# A nanobody on the helical face of PatD

A lysine stands among the hydrophobic side chains of a helix in PatD, the heterocyst frequency control protein of Tumidithrix elongata. It offers a binder both a positive charge and a long carbon stem to lean on. Here a nanobody aimed at that surface is changed by substitution, and each design is compared with the running best. All structures and binding effects are computed, and only experiments could confirm them.

The target, possibly one domain of PatD: MTYTQPEERSMGNNQYIFLKEKLEKLKEELGQVSDRDTNSVKHLGQLHSEIQSFFQSQILDIPISSASSELEEKILSYYVELNKQLKLLGVDFTMLQVARNPTTWQQRQQQAIARLSTLISYCEALLEVRF

The starting nanobody: QVQLVETGGGSVQAGDSLTLSCAASERISSFYALGWYRQVPGKEREPVAALILSDGSTNYADSVEGRFTISRDNAKNTMYLRMSSLKPEDTAVYYCAAVSLDDPGTFFDYWGQGTQVTVSS

Computed backbone of the complex, before any changes:
Amino acid sequence: MTYTQPEERSMGNNQYIFLKEKLEKLKEELGQVSDRDTNSVKHLGQLHSEIQSFFQSQILDIPISSASSELEEKILSYYVELNKQLKLLGVDFTMLQVARNPTTWQQRQQQAIARLSTLISYCEALLEVRF
Amino acid sequence: QVQLVETGGGSVQAGDSLTLSCAASERISSFYALGWYRQVPGKEREPVAALILSDGSTNYADSVEGRFTISRDNAKNTMYLRMSSLKPEDTAVYYCAAVSLDDPGTFFDYWGQGTQVTVSS
């Protein structure tokens, strides 16, 4: 067994793993909330805000270290999509907090769950690119 | 540099109507979502209404449901909040806000300076 691992890759992978785990937890918690649980929706919105801040400071703002410009471009394209979907997720939580009736609320909940699945899939793709 | 400017605020009696306008200095099509928020002094800013521009979907806070309507006019580059059946509890400073997909950062990227709505009983 060798002790030499691609340590520069492990730093990036740790941030992607952390992001993925937090998104999975948020998705699980969102799926358990009903339309009458406004305090839980506000709490989930706060968790989203913390995730978005982490993504900005620990992923987006960190220069990409890569063996090739082609790999760097691929990673950057996932960052663009993650950023877009994280912002849209924030809009989803605003829409949940202001929803007018249970049917609209449930529709917005399902849209947010689907967006969380998309975000998670981008984290998985990033982990595959780094390996 | 995007500026959002609210107009249409003022003092009215309970039961009256007002329409707030929010003019944008740049193309409204560059935003994904628009919203109206309000703030009573000493309290947190709270969402009132939201509009997703791509599909026109809208949502409202329970406290304003059936009384307020968010809309837009792309040609005039303006968003609106039509407020009817106003109550003293609607007294607040109203802010318009916008989300851009192009900028990294927080939830709503751009905010107006606010317009006061005062509803007397």

Residues are numbered sequentially along each chain, without an antibody numbering scheme. The lysine is PatD's K87, which meets the nanobody's CDR3 loop. CDR1 touches the target's L88, while CDR2 and the framework cover its V91, T94, M95 and V98.

## The salt bridge and the hydrophobic strip

What does D109Y do? In the starting nanobody, D109 of CDR3 forms a salt bridge with PatD's K87.

Prediction: Binding weakens, and the model cannot place the variant with confidence. Tyrosine is bulky and neutral, so it probably cannot replace a carboxylate as the lysine's partner.

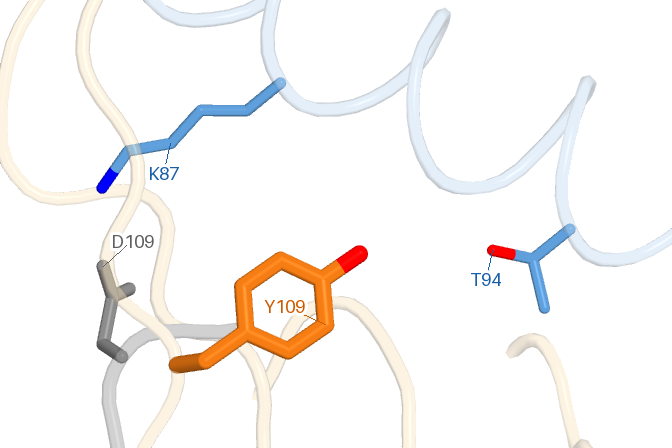
D109Y, laid onto the earlier pose near K87 and T94, with the old side chain gray, the new one orange and target residues blue. Here and below, any dashes link polar atoms that lie close in one sampled model; only those that persist from model to model count as bonds in the text.

How does A50G fare? The methyl group of A50, in CDR2, rests against the target's M95.

Prediction: It underperforms in silico, with no reliable pose. Glycine removes that methyl and loosens the backbone, either of which could disturb the fit against methionine.

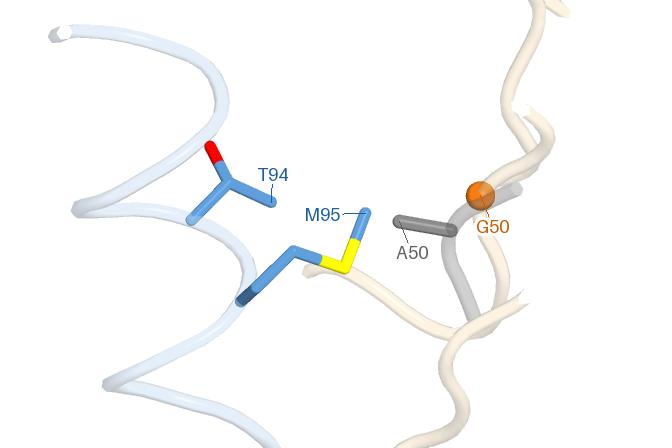
A50G with the target's T94 and M95.

What about Y32R? The ring of Y32, in CDR1, lies against PatD's L88.

Prediction: This substitution is predicted to impair binding, and the pose becomes uncertain. A flexible, positive arginine may be a poor match for a leucine with lysines nearby.

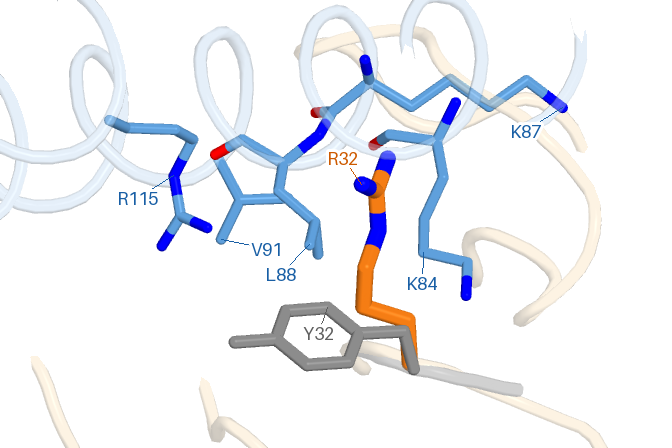
Y32R, laid onto the earlier pose beside the target's K84, K87, L88, V91 and R115.

What happens with D109I, which puts a branched hydrocarbon in place of the aspartate paired with PatD's K87?

Prediction: Predicted affinity decreases, and no dependable complex emerges. Isoleucine and tyrosine differ in shape but both lack the negative charge, which points to the salt bridge as the likely loss.

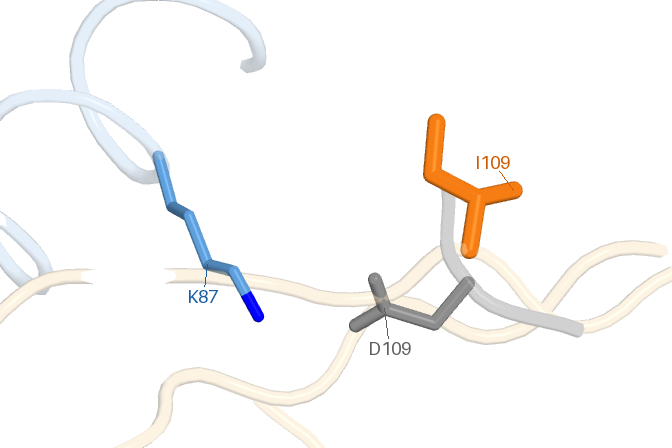
D109I, laid onto the earlier pose next to the target's K87.

How does Y32W compare, with a larger ring replacing the tyrosine that touches the target's L88?

Prediction: It is predicted to be deleterious, again without a trustworthy pose. Aromatic character alone seems insufficient, so the tyrosine's particular shape may matter. The starting nanobody remains the running best.

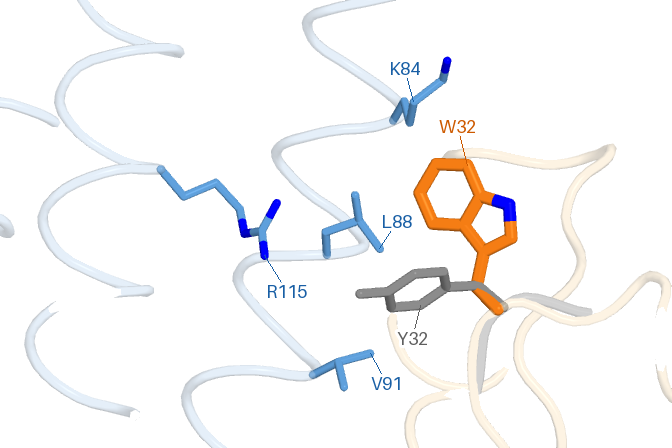
Y32W, laid onto the earlier pose among the target's K84, L88, V91 and R115.

## The CDR3 backbone and the edge of CDR2

What do L101H and D102S do together? In CDR3, L101 leans on PatD's K84, while D102 has no lasting contact with the target.

Prediction: The pair is predicted to strengthen binding greatly and becomes the running best. H101 only grazes the target's N83 and K87, but the backbone of S102 hydrogen-bonds to both. Elsewhere, the nanobody's F107 gains contact with K87, F108 meets V91, and framework D62 forms a backbone-to-backbone hydrogen bond with V98. The loop may be settling more closely onto the helix, though neither substitution can take the credit alone.

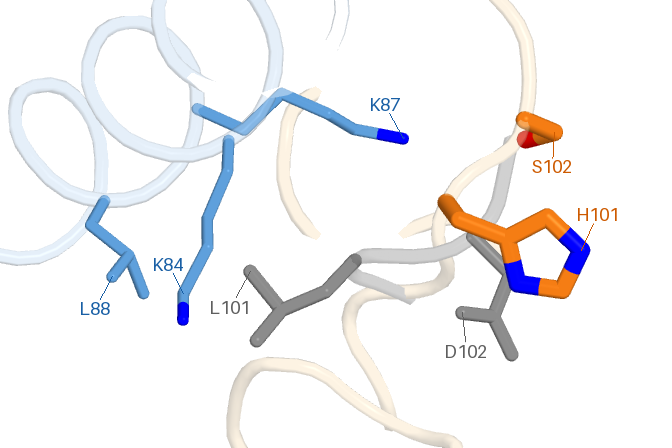
L101H and D102S with the target's K84, K87 and L88.

What is the effect of S100Y? This CDR3 serine hydrogen-bonds to PatD's K87 through its backbone.

Prediction: Predicted affinity falls sharply, and the pose is unresolved. Tyrosine has the same backbone atoms, but its side chain may crowd the loop out of position.

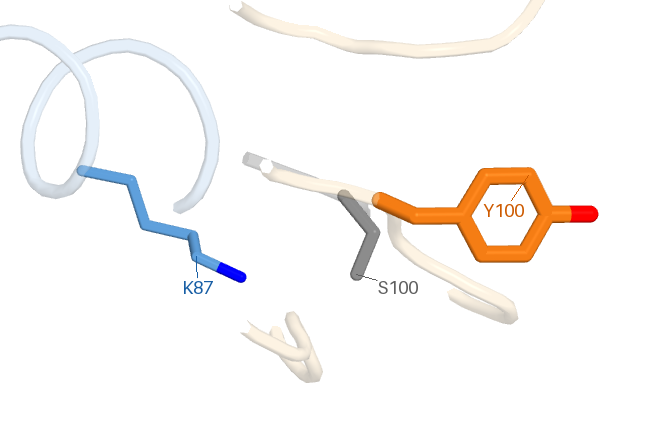
S100Y, laid onto the earlier pose beside the target's K87.

What comes of T58A, at a CDR2 position with no consistent target contact?

Prediction: It outperforms in silico and is carried forward. A58 makes no consistent contact either, so the interface contacts do not explain the gain.

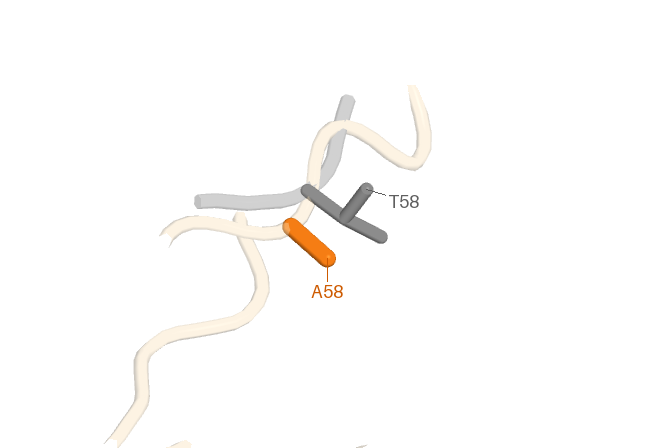
T58A, with no target residue close enough to be drawn.

## Where CDR1 and CDR3 share the helix

How do Y32F and V99L fare as a pair? In the running best, Y32 touches PatD's K84, K87 and L88, and V99 of CDR3 lies against K87.

Prediction: They are predicted to weaken binding substantially. F32 keeps K84 and L88 but loses K87, which L99 still touches. The nanobody's I52 gains contact with V91, while P104 leaves the target's L60 and F107 leaves H48 and K87. The missing hydroxyl, the larger residue at 99, or both may be displacing CDR3.

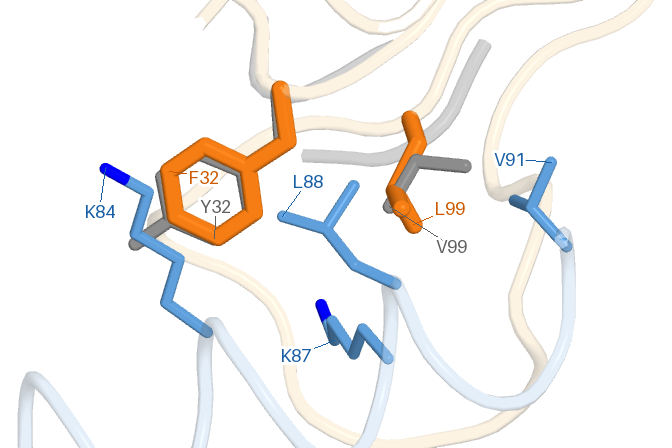
Y32F and V99L with the target's K84, K87, L88 and V91.

What follows from A33F with S102E? A33, in CDR1, only brushes the target's L88 and V91, while the S102 backbone hydrogen-bonds to K87.

Prediction: The design underperforms in silico and adopts a different pose. F33 reaches PatD's V91 and T94, but E102 holds no steady contact. A new hydrophobic contact may not compensate for a rearranged interface, although the two substitutions cannot be judged separately.

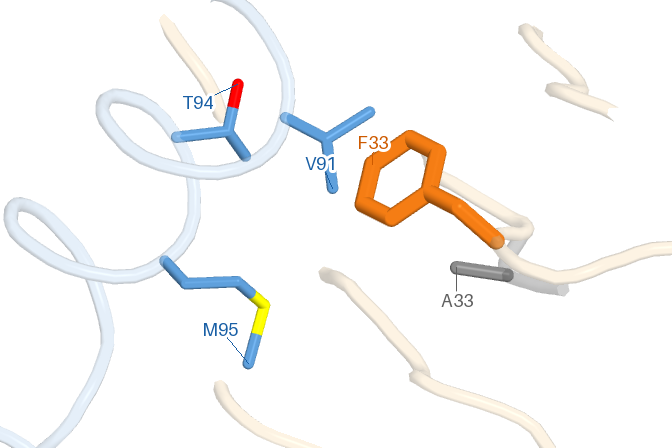
A33F with the target's V91, T94 and M95, the old binder laid onto the new pose.

What about Y32L with D109L? These replace the ring touching PatD's K84, K87 and L88, and the aspartate that pairs with K87.

Prediction: Modelled affinity decreases steeply. L32 keeps the same neighbours, but L109 has no stable partner. The nanobody's P104 also loses the target's Q56 and L60, and F107 loses K87. The broken salt bridge is a plausible contributor, given the earlier designs at 109, but the lost ring may matter too.

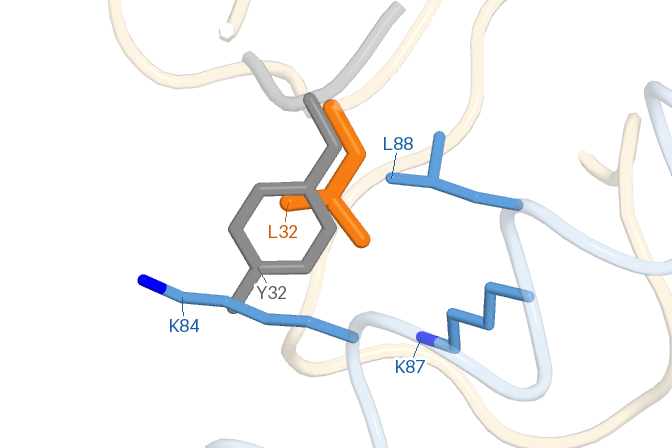
Y32L with the target's K84, K87 and L88.

## The CDR3 tip and the neighbouring contacts

How does P104V perform? The proline at the tip of CDR3 nestles against PatD's F55, Q56 and L60, and its backbone hydrogen-bonds to Q52.

Prediction: It is predicted to improve binding and becomes the running best. V104 only skims Q56, and Y32 loses its contact with K87. However, the nanobody's D103 now touches L60, and the G105 backbone bonds to Q52. Removing the proline ring may free the loop to position those neighbours better.

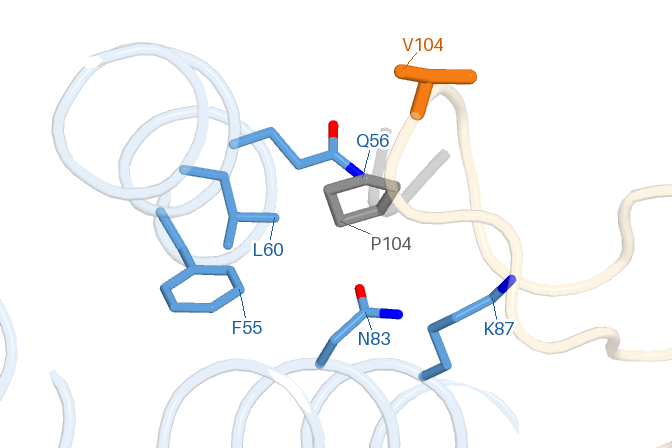
P104V with the target's F55, Q56, L60, N83 and K87.

What do A33N and G105A do together? A33 lightly touches the target's L88 and V91, and G105 makes backbone hydrogen bonds to Q52 and Q56.

Prediction: The pair is predicted to be strongly deleterious, leaving no credible pose. Asparagine brings a polar group toward a hydrophobic patch, and alanine may restrict a turn that needs glycine. Either could be responsible.

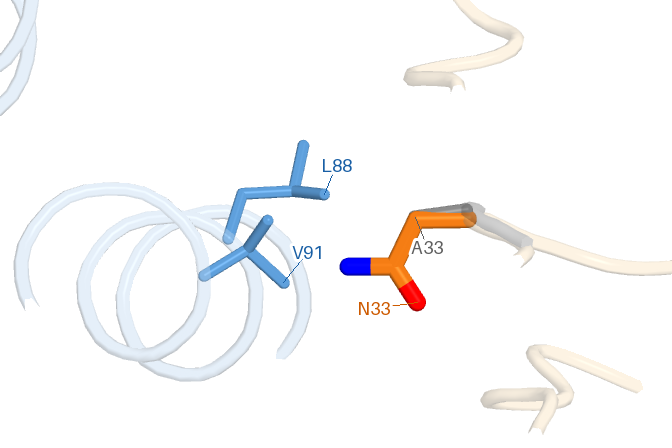
A33N, laid onto the earlier pose near the target's L88 and V91.

How does S100V fare with S102D, which restores the original aspartate? Both serines bond to PatD's K87 through their backbones, and S102 also bonds to N83.

Prediction: Computed affinity drops markedly. V100 keeps its hydrogen bond, but D102 loses steady contact. The nanobody's D103, T106 and F107 let go of the target's L60, Q52 and H48, respectively. This fits a loop that prefers small serines, though neither substitution is isolated here.

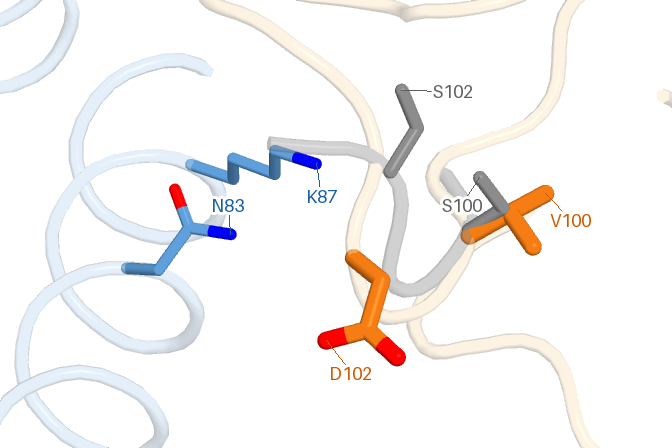
S100V and S102D with the target's N83 and K87.

What does Y32I do on its own? The tyrosine currently rests on PatD's K84 and L88.

Prediction: It is predicted to impair binding severely. I32 keeps those contacts and adds K87, and V104 gains contact with Q56. Yet the backbone hydrogen bonds from H101 to N83 and from S102 to K87 disappear, as does D103's contact with L60. Tyrosine may help hold CDR3 in place, which would fit the poorer showing of every design that replaces it.

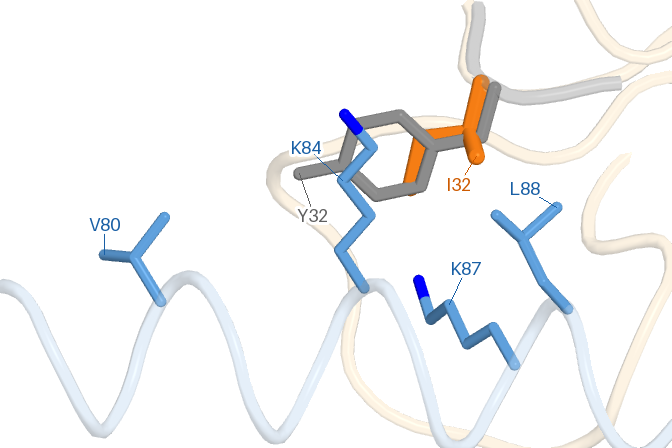
Y32I with the target's V80, K84, K87 and L88.

## The whole interface

The best design overall carries T58A, L101H, D102S and P104V. Its predicted binding is far stronger than the starting nanobody's, and its interface is modelled with confidence.

Its sequence: QVQLVETGGGSVQAGDSLTLSCAASERISSFYALGWYRQVPGKEREPVAALILSDGSANYADSVEGRFTISRDNAKNTMYLRMSSLKPEDTAVYYCAAVSHSDVGTFFDYWGQGTQVTVSS

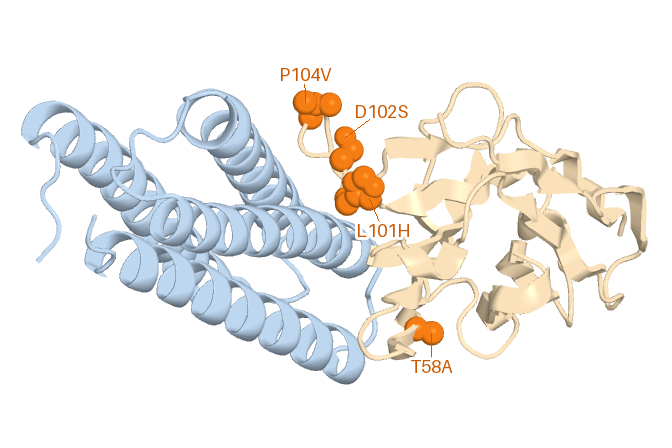
The final complex, with PatD pale blue, the nanobody pale orange and side chains that differ from the start as orange spheres.

The predictions favor a binder that surrounds PatD's K87, with aspartate at 109 for the charge, V99 and F107 against the lysine, and backbone hydrogen bonds from serines at 100 and 102. The CDR3 backbone also reaches the target's N83 from H101 and S102, and its Q52 from G105 and T106. Valine is favored over proline at 104, and alanine over threonine at 58, the latter for no visible reason.

Along the hydrophobic strip, the favored design keeps tyrosine at 32 against the target's K84 and L88, phenylalanines at 107 and 108 against V91, and alanine at 50 against M95. Its framework covers PatD's V98, with N59 and Y60 hydrogen-bonding to R108 and D62 to the adjoining target loop.

The predictions argue against replacing Y32, putting hydrophobic residues at 109, a large ring at 100 or glycine at 50. They also discourage acidic residues at 102 and changes to A33 or G105, although that evidence comes only from paired substitutions.